# Designing a Minibinder against an Actinomycete Methylated-DNA–Protein-Cysteine Methyltransferase

The target is a methylated-DNA–protein-cysteine methyltransferase from Actinomycetes; the sequence may be one domain of it.

Target sequence: MTSTITTPATTTSATTTSATTAQWTSIPTPDGTFTVIADDAERVLASGWTDDPEYLTALVHRSIRPATLARTDGLDALRASVESYYAGTFSAIDDVEVRQHSGPFLERAWPVLRTVGPGEPVSYTAFAEMSGAPTAIRGAAAACSRNAAALFVPCHRVLRSDGSLGGFRYGLPIKRSLLVREGYRFD

Starting minibinder, 67 residues: SLEDLLDDFRRRFRQFVDDRRAAGLPVTADSMYAFLDRFVASVGDSSVSQDDEDDLIDELEEMEEAL

A model of the two together, with the target as the first chain:
């Protein structure tokens, strides 16, 4: 992560607004409209099942939040990855570049979450252990709830220990749909 | 109030860090989230809403970055 090197010259400010324009596009899916916001290097800044790109922009950490949004028909590689995922090639999203910022724990937890495979969801407890902080259950939950890049950082693959869904920003019906699509069987 | 809660949290976190350093112990993510759990328990779980907890986690992550 190169967060502070890619920001304006003043490095001690806790809050900076990006001067860059991010691009966004929407993709129809069986779970509804999926919107992706990407930076000028086509790294995903935010994504989710909404037709409102401003909602997604608000989820991006202030230090890397784009100043303006531009709708595009481009982002062909990102669109193809989402379409391939829904067509059953679940690994199509694995190598999509994501750019998120937070404190050290959440920034470590998000890459760990990307290692959780389709059909093999983990508990919040297991996710905390995988992230190097086995007692930080609230931290593991925060990594899920504060994830701006849904799907690409697969927070839908974290469940409560009893197998119940827990929470999901875009609603439990979509969380369940993603898990069933990925081969997980609910009892 | 939320500002009173955050002020109390910041004060106790600084004490927590000082105590660990005096004991020669590192401040790790595990210890910081254990501190958060103890803090929430001490003020009463029912007194901390989900929005309050999110604000405490934001504060915790900001203070961790400043260490």
């Amino acid at each position: 992560m190169t967060s502070t090197i890619t920001t304006p010259a003043t490095t001690t400010s806790a809050t900076t607004t990006s001067a860059t324009t991010a691009q966004w596009t929407s993709i129809p899916t069986p779970d509804g409209t999926f919107t992706v916001i990407a930076d000028d290097a086509e790294r995903v800044l935010a994504s989710g099942w909404t037709d409102d790109p401003e909602y997604l922009t608000a989820l991006v950490h202030r230090s890397i939040r784009p100043a303006t949004l531009a709708r595009t028909d481009g982002l062909d590689a990102l669109r193809a990855s989402v379409e391939s995922y829904y067509a059953g090639t679940f690994s199509a999203i694995d190598d999509v570049e994501v750019r998120q910022h937070s404190g050290p724990f959440l920034e470590r937890a998000w890459p760990v979450l990307r290692t959780v495979g389709p059909g093999e969801p983990v508990s919040y407890t297991a996710f905390a252990e995988m992230s190097g902080a086995p007692t930080a259950i609230r931290g593991a939950a925060a990594a899920c709830s504060r994830n701006a890049a849904a799907l690409f950082v697969p927070c839908h693959r974290v469940l409560r220990s009893d197998g119940s869904l827990g929470g999901f920003r875009y609603g439990l019906p979509i969380k369940r749909s993603l898990l069933v699509r990925e081969g997980y069987r609910f009892d | 109030s939320l500002e009173d809660l955050l002020d109390d949290f910041r004060r106790r976190f600084r004490q927590f860090v000082d105590d660990r350093r005096a004991a020669g112990l590192p401040v790790t993510a595990d210890s910081m989230y254990a501190f958060l759990d103890r803090f929430v328990a001490s003020v009463g779980d029912s007194s901390v809403s989900q929005d309050d907890e999110d604000d405490l986690i934001d504060e915790l992550e900001e203070m961790e970055e400043a260490l």

Structures and outcomes on this page are all computed, and no experiment stands behind any of them.

## The middle of helix 2

The starting design serves as the first reference, and the reference changes only when a variant is predicted to beat it. Trial 1 is Y33W. Y33 sits on the binder's helix 2 and lies against F105, A136, R138 and G139 of the target. Y33W: predicted to be a much better binder, so W33 enters the reference. The tryptophan keeps all four of those contacts and adds L106 and A142. Nearby, the binder's E64 now also touches F105, the backbone of D54 hydrogen-bonds to R146, and V40 loses its packing on R138. The likely reason is size: a larger aromatic side chain covers more of this mostly nonpolar patch.

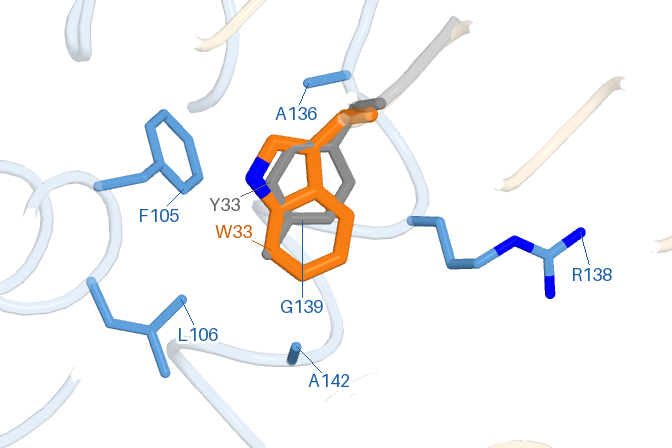
Close-up of Y33W with the old side chain in gray, the new one in orange and target residues F105, L106, A136, R138, G139 and A142 in blue. Only one of the repeated predictions is pictured each time, with dashes for its possible hydrogen bonds; only those that persist from model to model count as bonds in the text.

## Helix 3 beside S102, G103 and R146

Trial 2 is E61M, on the binder's helix 3. In the reference, E61 hydrogen-bonds to S102, packs against G103 and forms a salt bridge with R146 of the target. Relative to the reference, E61M is predicted to weaken the association with the target severely, and E61 stays. The model doesn't settle on a reliable placement for the variant, so there are no new contacts to read. Methionine is uncharged and can't replace the salt bridge or the hydrogen bond, which probably accounts for much of the loss.

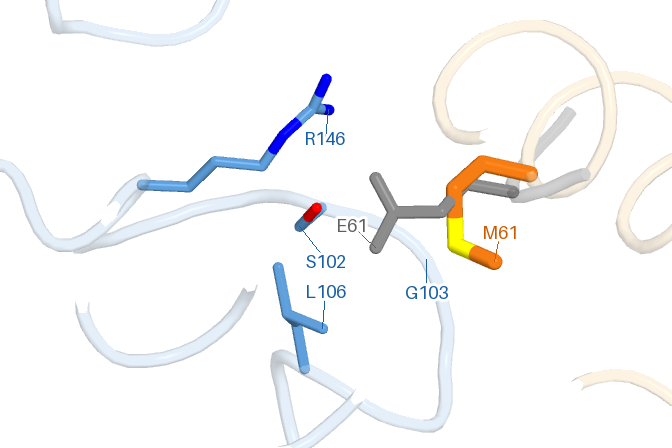
Close-up of E61M, with the variant laid onto the earlier design's pose, and target residues S102, G103, L106 and R146.

Trial 3 is D58E, one turn earlier on the same helix. D58 forms a salt bridge with the target's R146. The modelled interaction between the target and the D58E variant is about as good as before, so the reference keeps D58. The longer glutamate pairs with a different target arginine, R62. I57 shifts its packing from R146 to A142, and the backbone hydrogen bond from D54 to R146 disappears. The swap keeps the negative charge, and one arginine contact seems to make up for the other.

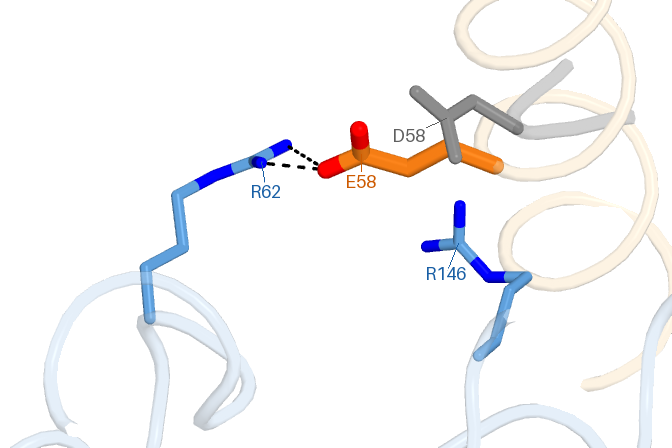
Close-up of D58E with target residues R62 and R146.

Trial 4 joins two swaps, L36A + E61F. L36, on helix 2, packs on the target's R138, while E61 has the same contacts with S102, G103 and R146 as in trial 2. Once the L36A + E61F variant is considered, binding is expected to fall far below the reference, which is unchanged. Neither new side chain has a dependable modelled position. Alanine offers less surface to R138, and phenylalanine brings no charge to R146. Either could contribute, and the pair can't show how much each one matters.

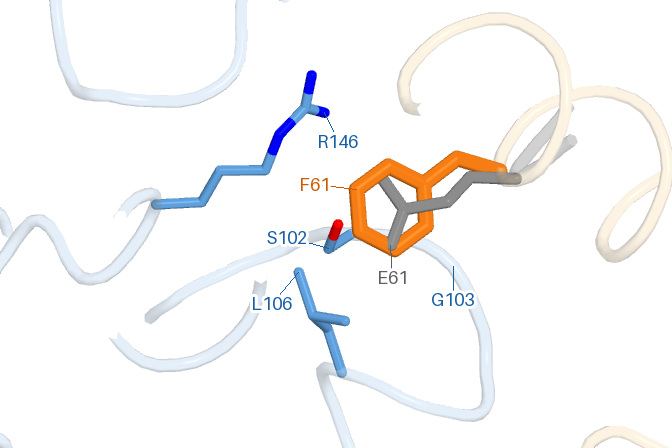
Close-up of E61F, with the variant laid onto the earlier design's pose, and target residues S102, G103, L106 and R146.

## The loop before helix 2 and the helix's first turn

Trial 5 is T28D. T28 lies in the binder's loop just ahead of helix 2 and has no lasting contact with the target. T28D: a better binder by prediction, and D28 joins W33 in the reference. The aspartate doesn't reach the target either, so the contacts don't explain the gain. One possibility is that the acidic side chain steadies the start of the helix, but that remains a guess.

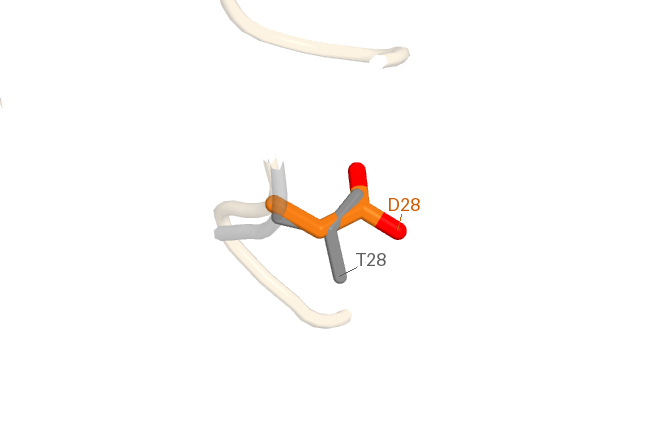
Close-up of T28D, with no target residue close enough to be drawn.

Trial 6 joins D30E + E64L. D30, in the first turn of helix 2, packs on the target's A133 and P134, and its side chain hydrogen-bonds to T135 and to the backbone of T135 and A136. E64, near the end of helix 3, packs on P104 and F105 and hydrogen-bonds to the backbone of F105. Relative to the reference, D30E + E64L is predicted to weaken the association with the target by a wide margin, and neither swap is kept. The whole binder shifts in the model. E30 only packs on T135, L64 has no steady contact, and the packing of A29 on F105, W33 on A136 and L36 on R138 is lost. New contacts from D51 and D54 to H61, R62 and R65 don't appear to compensate. Lost hydrogen bonding at both positions is a plausible cause, though the trial doesn't separate the two.

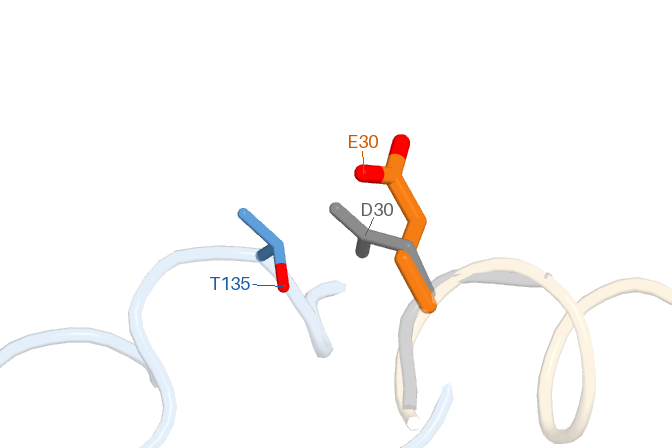
Close-up of D30E, with the old binder laid onto the new pose, and target residue T135.

## Where the helices meet R138, S145 and R146

Trial 7 joins V40L + D54Y. V40, on helix 2, makes only marginal contact with the target's R138. D54, on helix 3, forms a salt bridge with R146 and also hydrogen-bonds to it through its backbone. The interaction between the target and the V40L + D54Y variant is predicted to benefit, and both swaps enter the reference. L40 packs on R138, and Y54 lies against S145 and R146. I57 now packs on A142, while E61 trades its salt bridge with R146 for a hydrogen bond to the backbone of G103 and packing on F105. W33 loses L106. The gain probably reflects the added side-chain surface against the target, which seems to outweigh the lost charge pairs. How the two swaps share the credit is unknown.

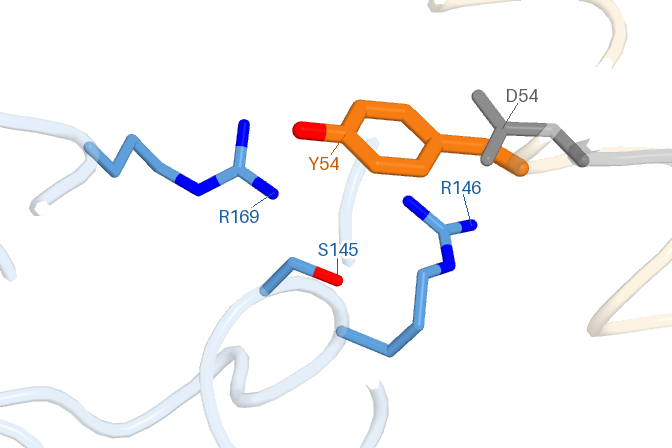
Close-up of D54Y with target residues S145, R146 and R169.

Trial 8 joins E53M + E64M, both on helix 3. E53 forms a salt bridge with the target's R138; E64 packs on P104 and hydrogen-bonds to the backbone of F105. Once the E53M + E64M variant is considered, binding is expected to drop far below the reference, which stays as it is. The modelled pose is too uncertain to give new contacts. Methionine can replace neither the charge at 53 nor the hydrogen bonding at 64, so both losses may count, in unknown proportion.

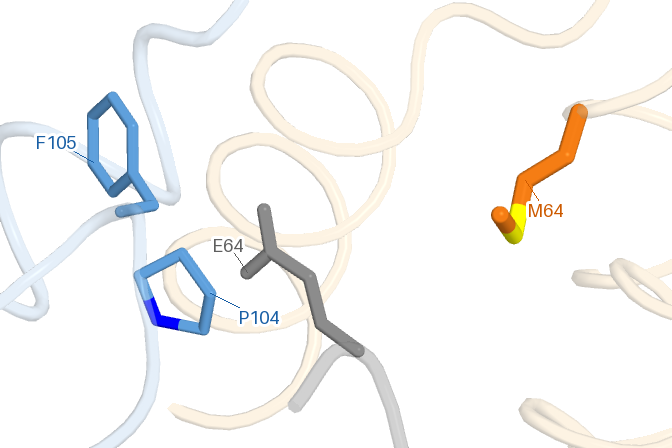
Close-up of E64M, with the variant laid onto the earlier design's pose, and target residues P104 and F105.

## From the helix 2 aromatic to the end of helix 3

Trial 9 joins W33V + E65T. W33 packs on F105, A136, R138, G139 and A142 of the target, whereas E65, near the binder's C-terminus, only grazes H101 to P104. W33V + E65T: predicted to be a far worse binder, and the reference keeps W33 and E65. No trustworthy pose emerges. Valine is much smaller than tryptophan and would leave much of the patch uncovered, which is the likelier problem given how little E65 touches. Still, the swaps aren't tested apart.

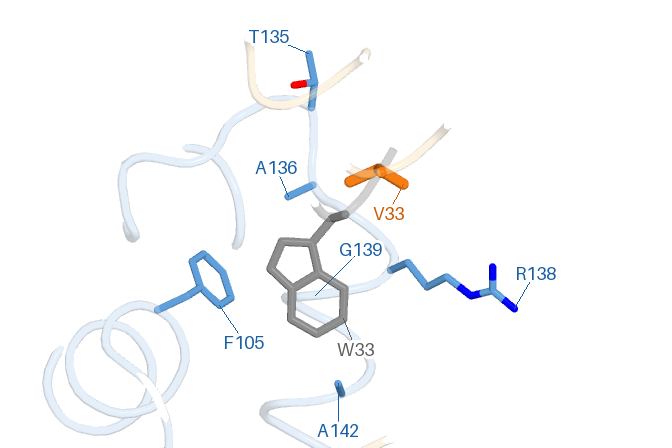
Close-up of W33V with target residues F105, T135, A136, R138, G139 and A142.

## The acidic residues facing R138 and R146

Trial 10 is E53D. E53 forms a salt bridge with the target's R138. Relative to the reference, E53D is predicted to weaken the association with the target greatly, so E53 remains. D53 makes no steady contact with the target, and E61 loses its packing on F105. The charge is the same but the side chain is shorter, so reach is the probable difference.

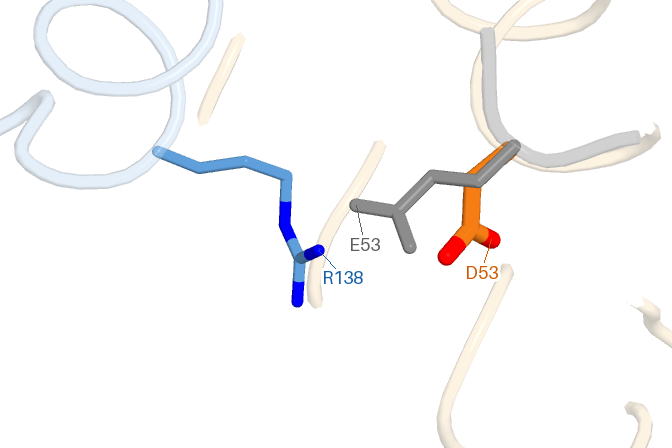
Close-up of E53D with target residue R138.

Trial 11 is D58Q. D58 forms a salt bridge with the target's R146. The modelled interaction between the target and the D58Q variant suffers badly, and D58 stays in the reference. The variant's placement is unreliable. Glutamine is polar but neutral, so the loss of the negative charge beside an arginine is the likely cause.

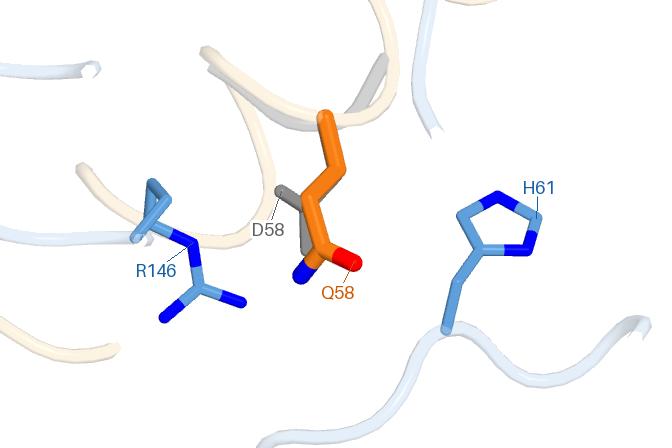
Close-up of D58Q, with the variant laid onto the earlier design's pose, and target residues H61 and R146.

Trial 12 is D37W. D37, on helix 2, forms a salt bridge with the target's R138. Once the D37W variant is considered, binding is expected to decrease sharply relative to the reference, which keeps D37. The model offers no firm position for W37. Tryptophan is bulky and uncharged, and so can't pair with the arginine as aspartate does.

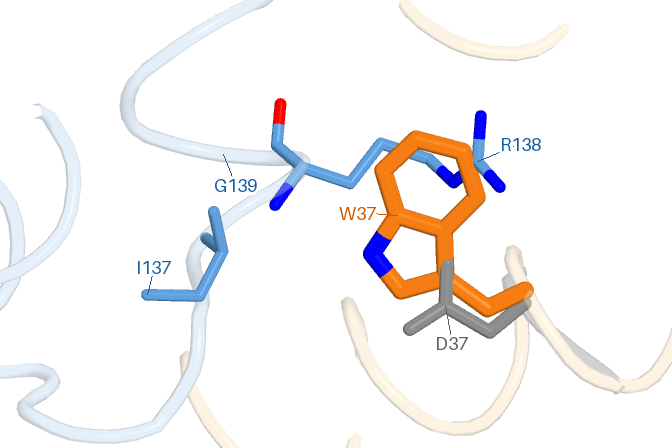
Close-up of D37W, with the variant laid onto the earlier design's pose, and target residues I137, R138 and G139.

Trial 13 is E53K, back at the helix 3 residue that forms a salt bridge with R138. E53K: a far worse binder by prediction, and the reference doesn't change. Again the pose can't be relied on. Lysine reverses the charge, so repulsion from the target's arginine probably replaces attraction.

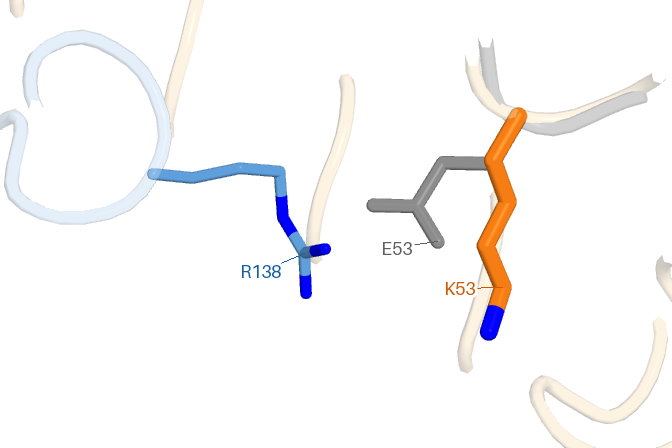
Close-up of E53K, with the variant laid onto the earlier design's pose, and target residue R138.

Trial 14 is D58A, at the position that forms a salt bridge with R146. Relative to the reference, D58A is predicted to weaken the association with the target heavily, and D58 is retained. There is no reliable pose to inspect. Alanine has neither charge nor polar groups in its side chain, so nothing at 58 can pair with the arginine.

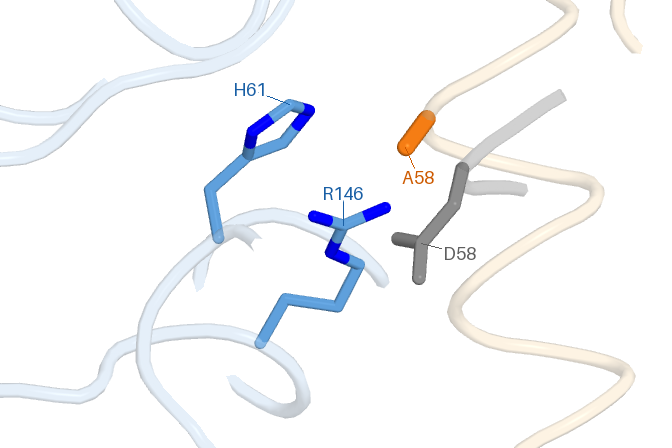
Close-up of D58A with target residues H61 and R146.

Trial 15 is D37N, at the helix 2 position that forms a salt bridge with R138. The interaction between the target and the D37N variant is predicted to suffer, though less drastically than with D37W, and D37 stays. N37 still hydrogen-bonds to R138. Asparagine is close to aspartate in size but neutral, which suggests that the charge itself adds something here.

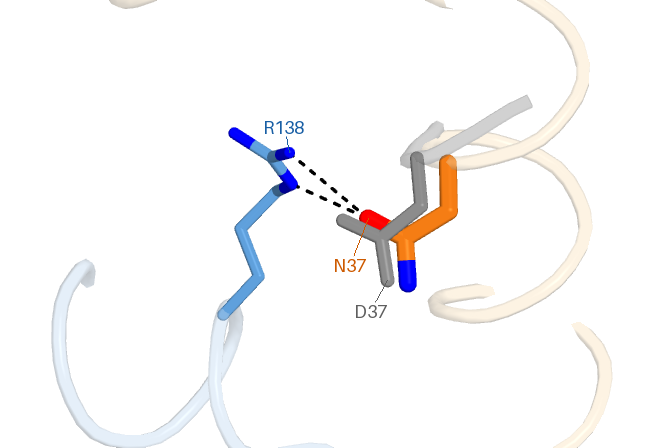
Close-up of D37N with target residue R138.

## The end of helix 3 over P104 and F105

Trial 16 is E64L, this time on its own. E64 packs on the target's P104 and hydrogen-bonds to the backbone of F105. Once the E64L variant is considered, binding is expected to fall well below the reference, which keeps E64. L64 has no dependable modelled position. Leucine can't form the side-chain hydrogen bond, and its greasy surface doesn't seem to make up for that.

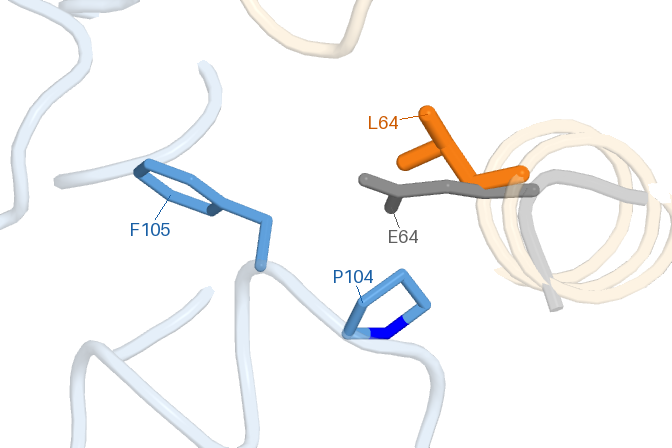
Close-up of E64L with target residues P104 and F105.

Trial 17 joins D37V + E65D. D37 forms its salt bridge with R138, and E65 makes only slight contact with H101 to P104. D37V + E65D: predicted to be a much worse binder, so neither swap is carried forward. The pose is again unreliable. Valine removes the charge facing R138, which probably matters, but the contribution of E65D can't be told apart.

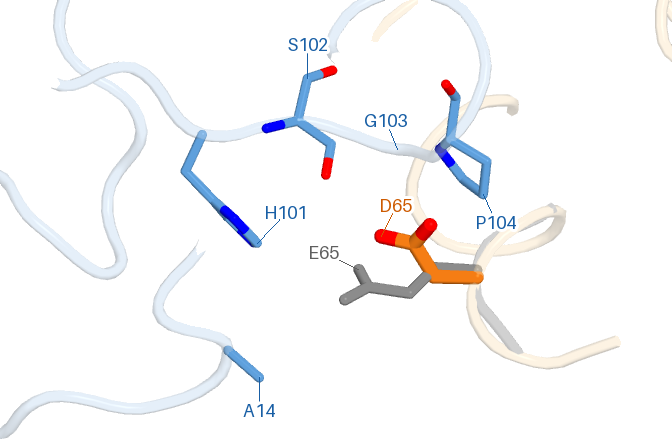
Close-up of E65D, with the variant laid onto the earlier design's pose, and target residues A14, H101, S102, G103 and P104.

## The complete interface

The best design overall is the reference from trial 7, which carries Y33W + T28D + V40L + D54Y and is predicted to bind far better than the starting design.

Final minibinder: SLEDLLDDFRRRFRQFVDDRRAAGLPVDADSMWAFLDRFLASVGDSSVSQDDEYDLIDELEEMEEAL

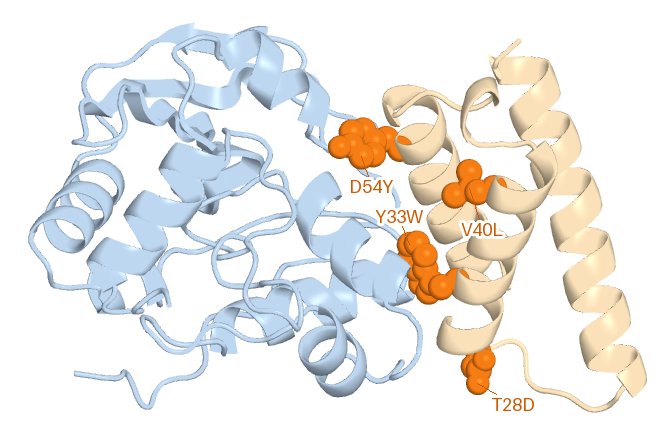
The whole final complex, with the target in pale blue, the binder in pale orange and the side chains that differ from the start as orange spheres.

## What this target wants from a binder

The predictions favor a broad aromatic at 33, set against F105, A136, R138, G139 and A142. Tryptophan is preferred to tyrosine there, and the small valine fares badly, though only in company with E65T.

Around that center, they favor acidic side chains facing the target's arginines. Position 53 needs a glutamate for R138, since aspartate and lysine both fail. Position 37 does best with aspartate; neutral asparagine costs something and tryptophan costs far more. Position 58 needs a negative charge near R146. Glutamate matches aspartate there, although that comparison predates Y54, while glutamine and alanine are poor.

Near the end of helix 3, the predictions favor keeping glutamate at 61 and 64, where it hydrogen-bonds around S102 to L106. Methionine at 61 and leucine at 64 are each harmful alone. D30 plays a similar polar role near T135 and A136, but its replacement is tested only alongside E64L.

Leucine at 40 and tyrosine at 54 are favored as a pair, adding contact with R138, S145 and R146. Aspartate at 28 helps for reasons the contacts don't show. L36 and E65 are changed only in combination, so their own importance stays open.

The main thing to avoid is trading a charged or hydrogen-bonding side chain that already engages the target for a greasy one. Extra nonpolar surface looks useful at 33 and perhaps at 40 and 54, but not at 37, 61 or 64.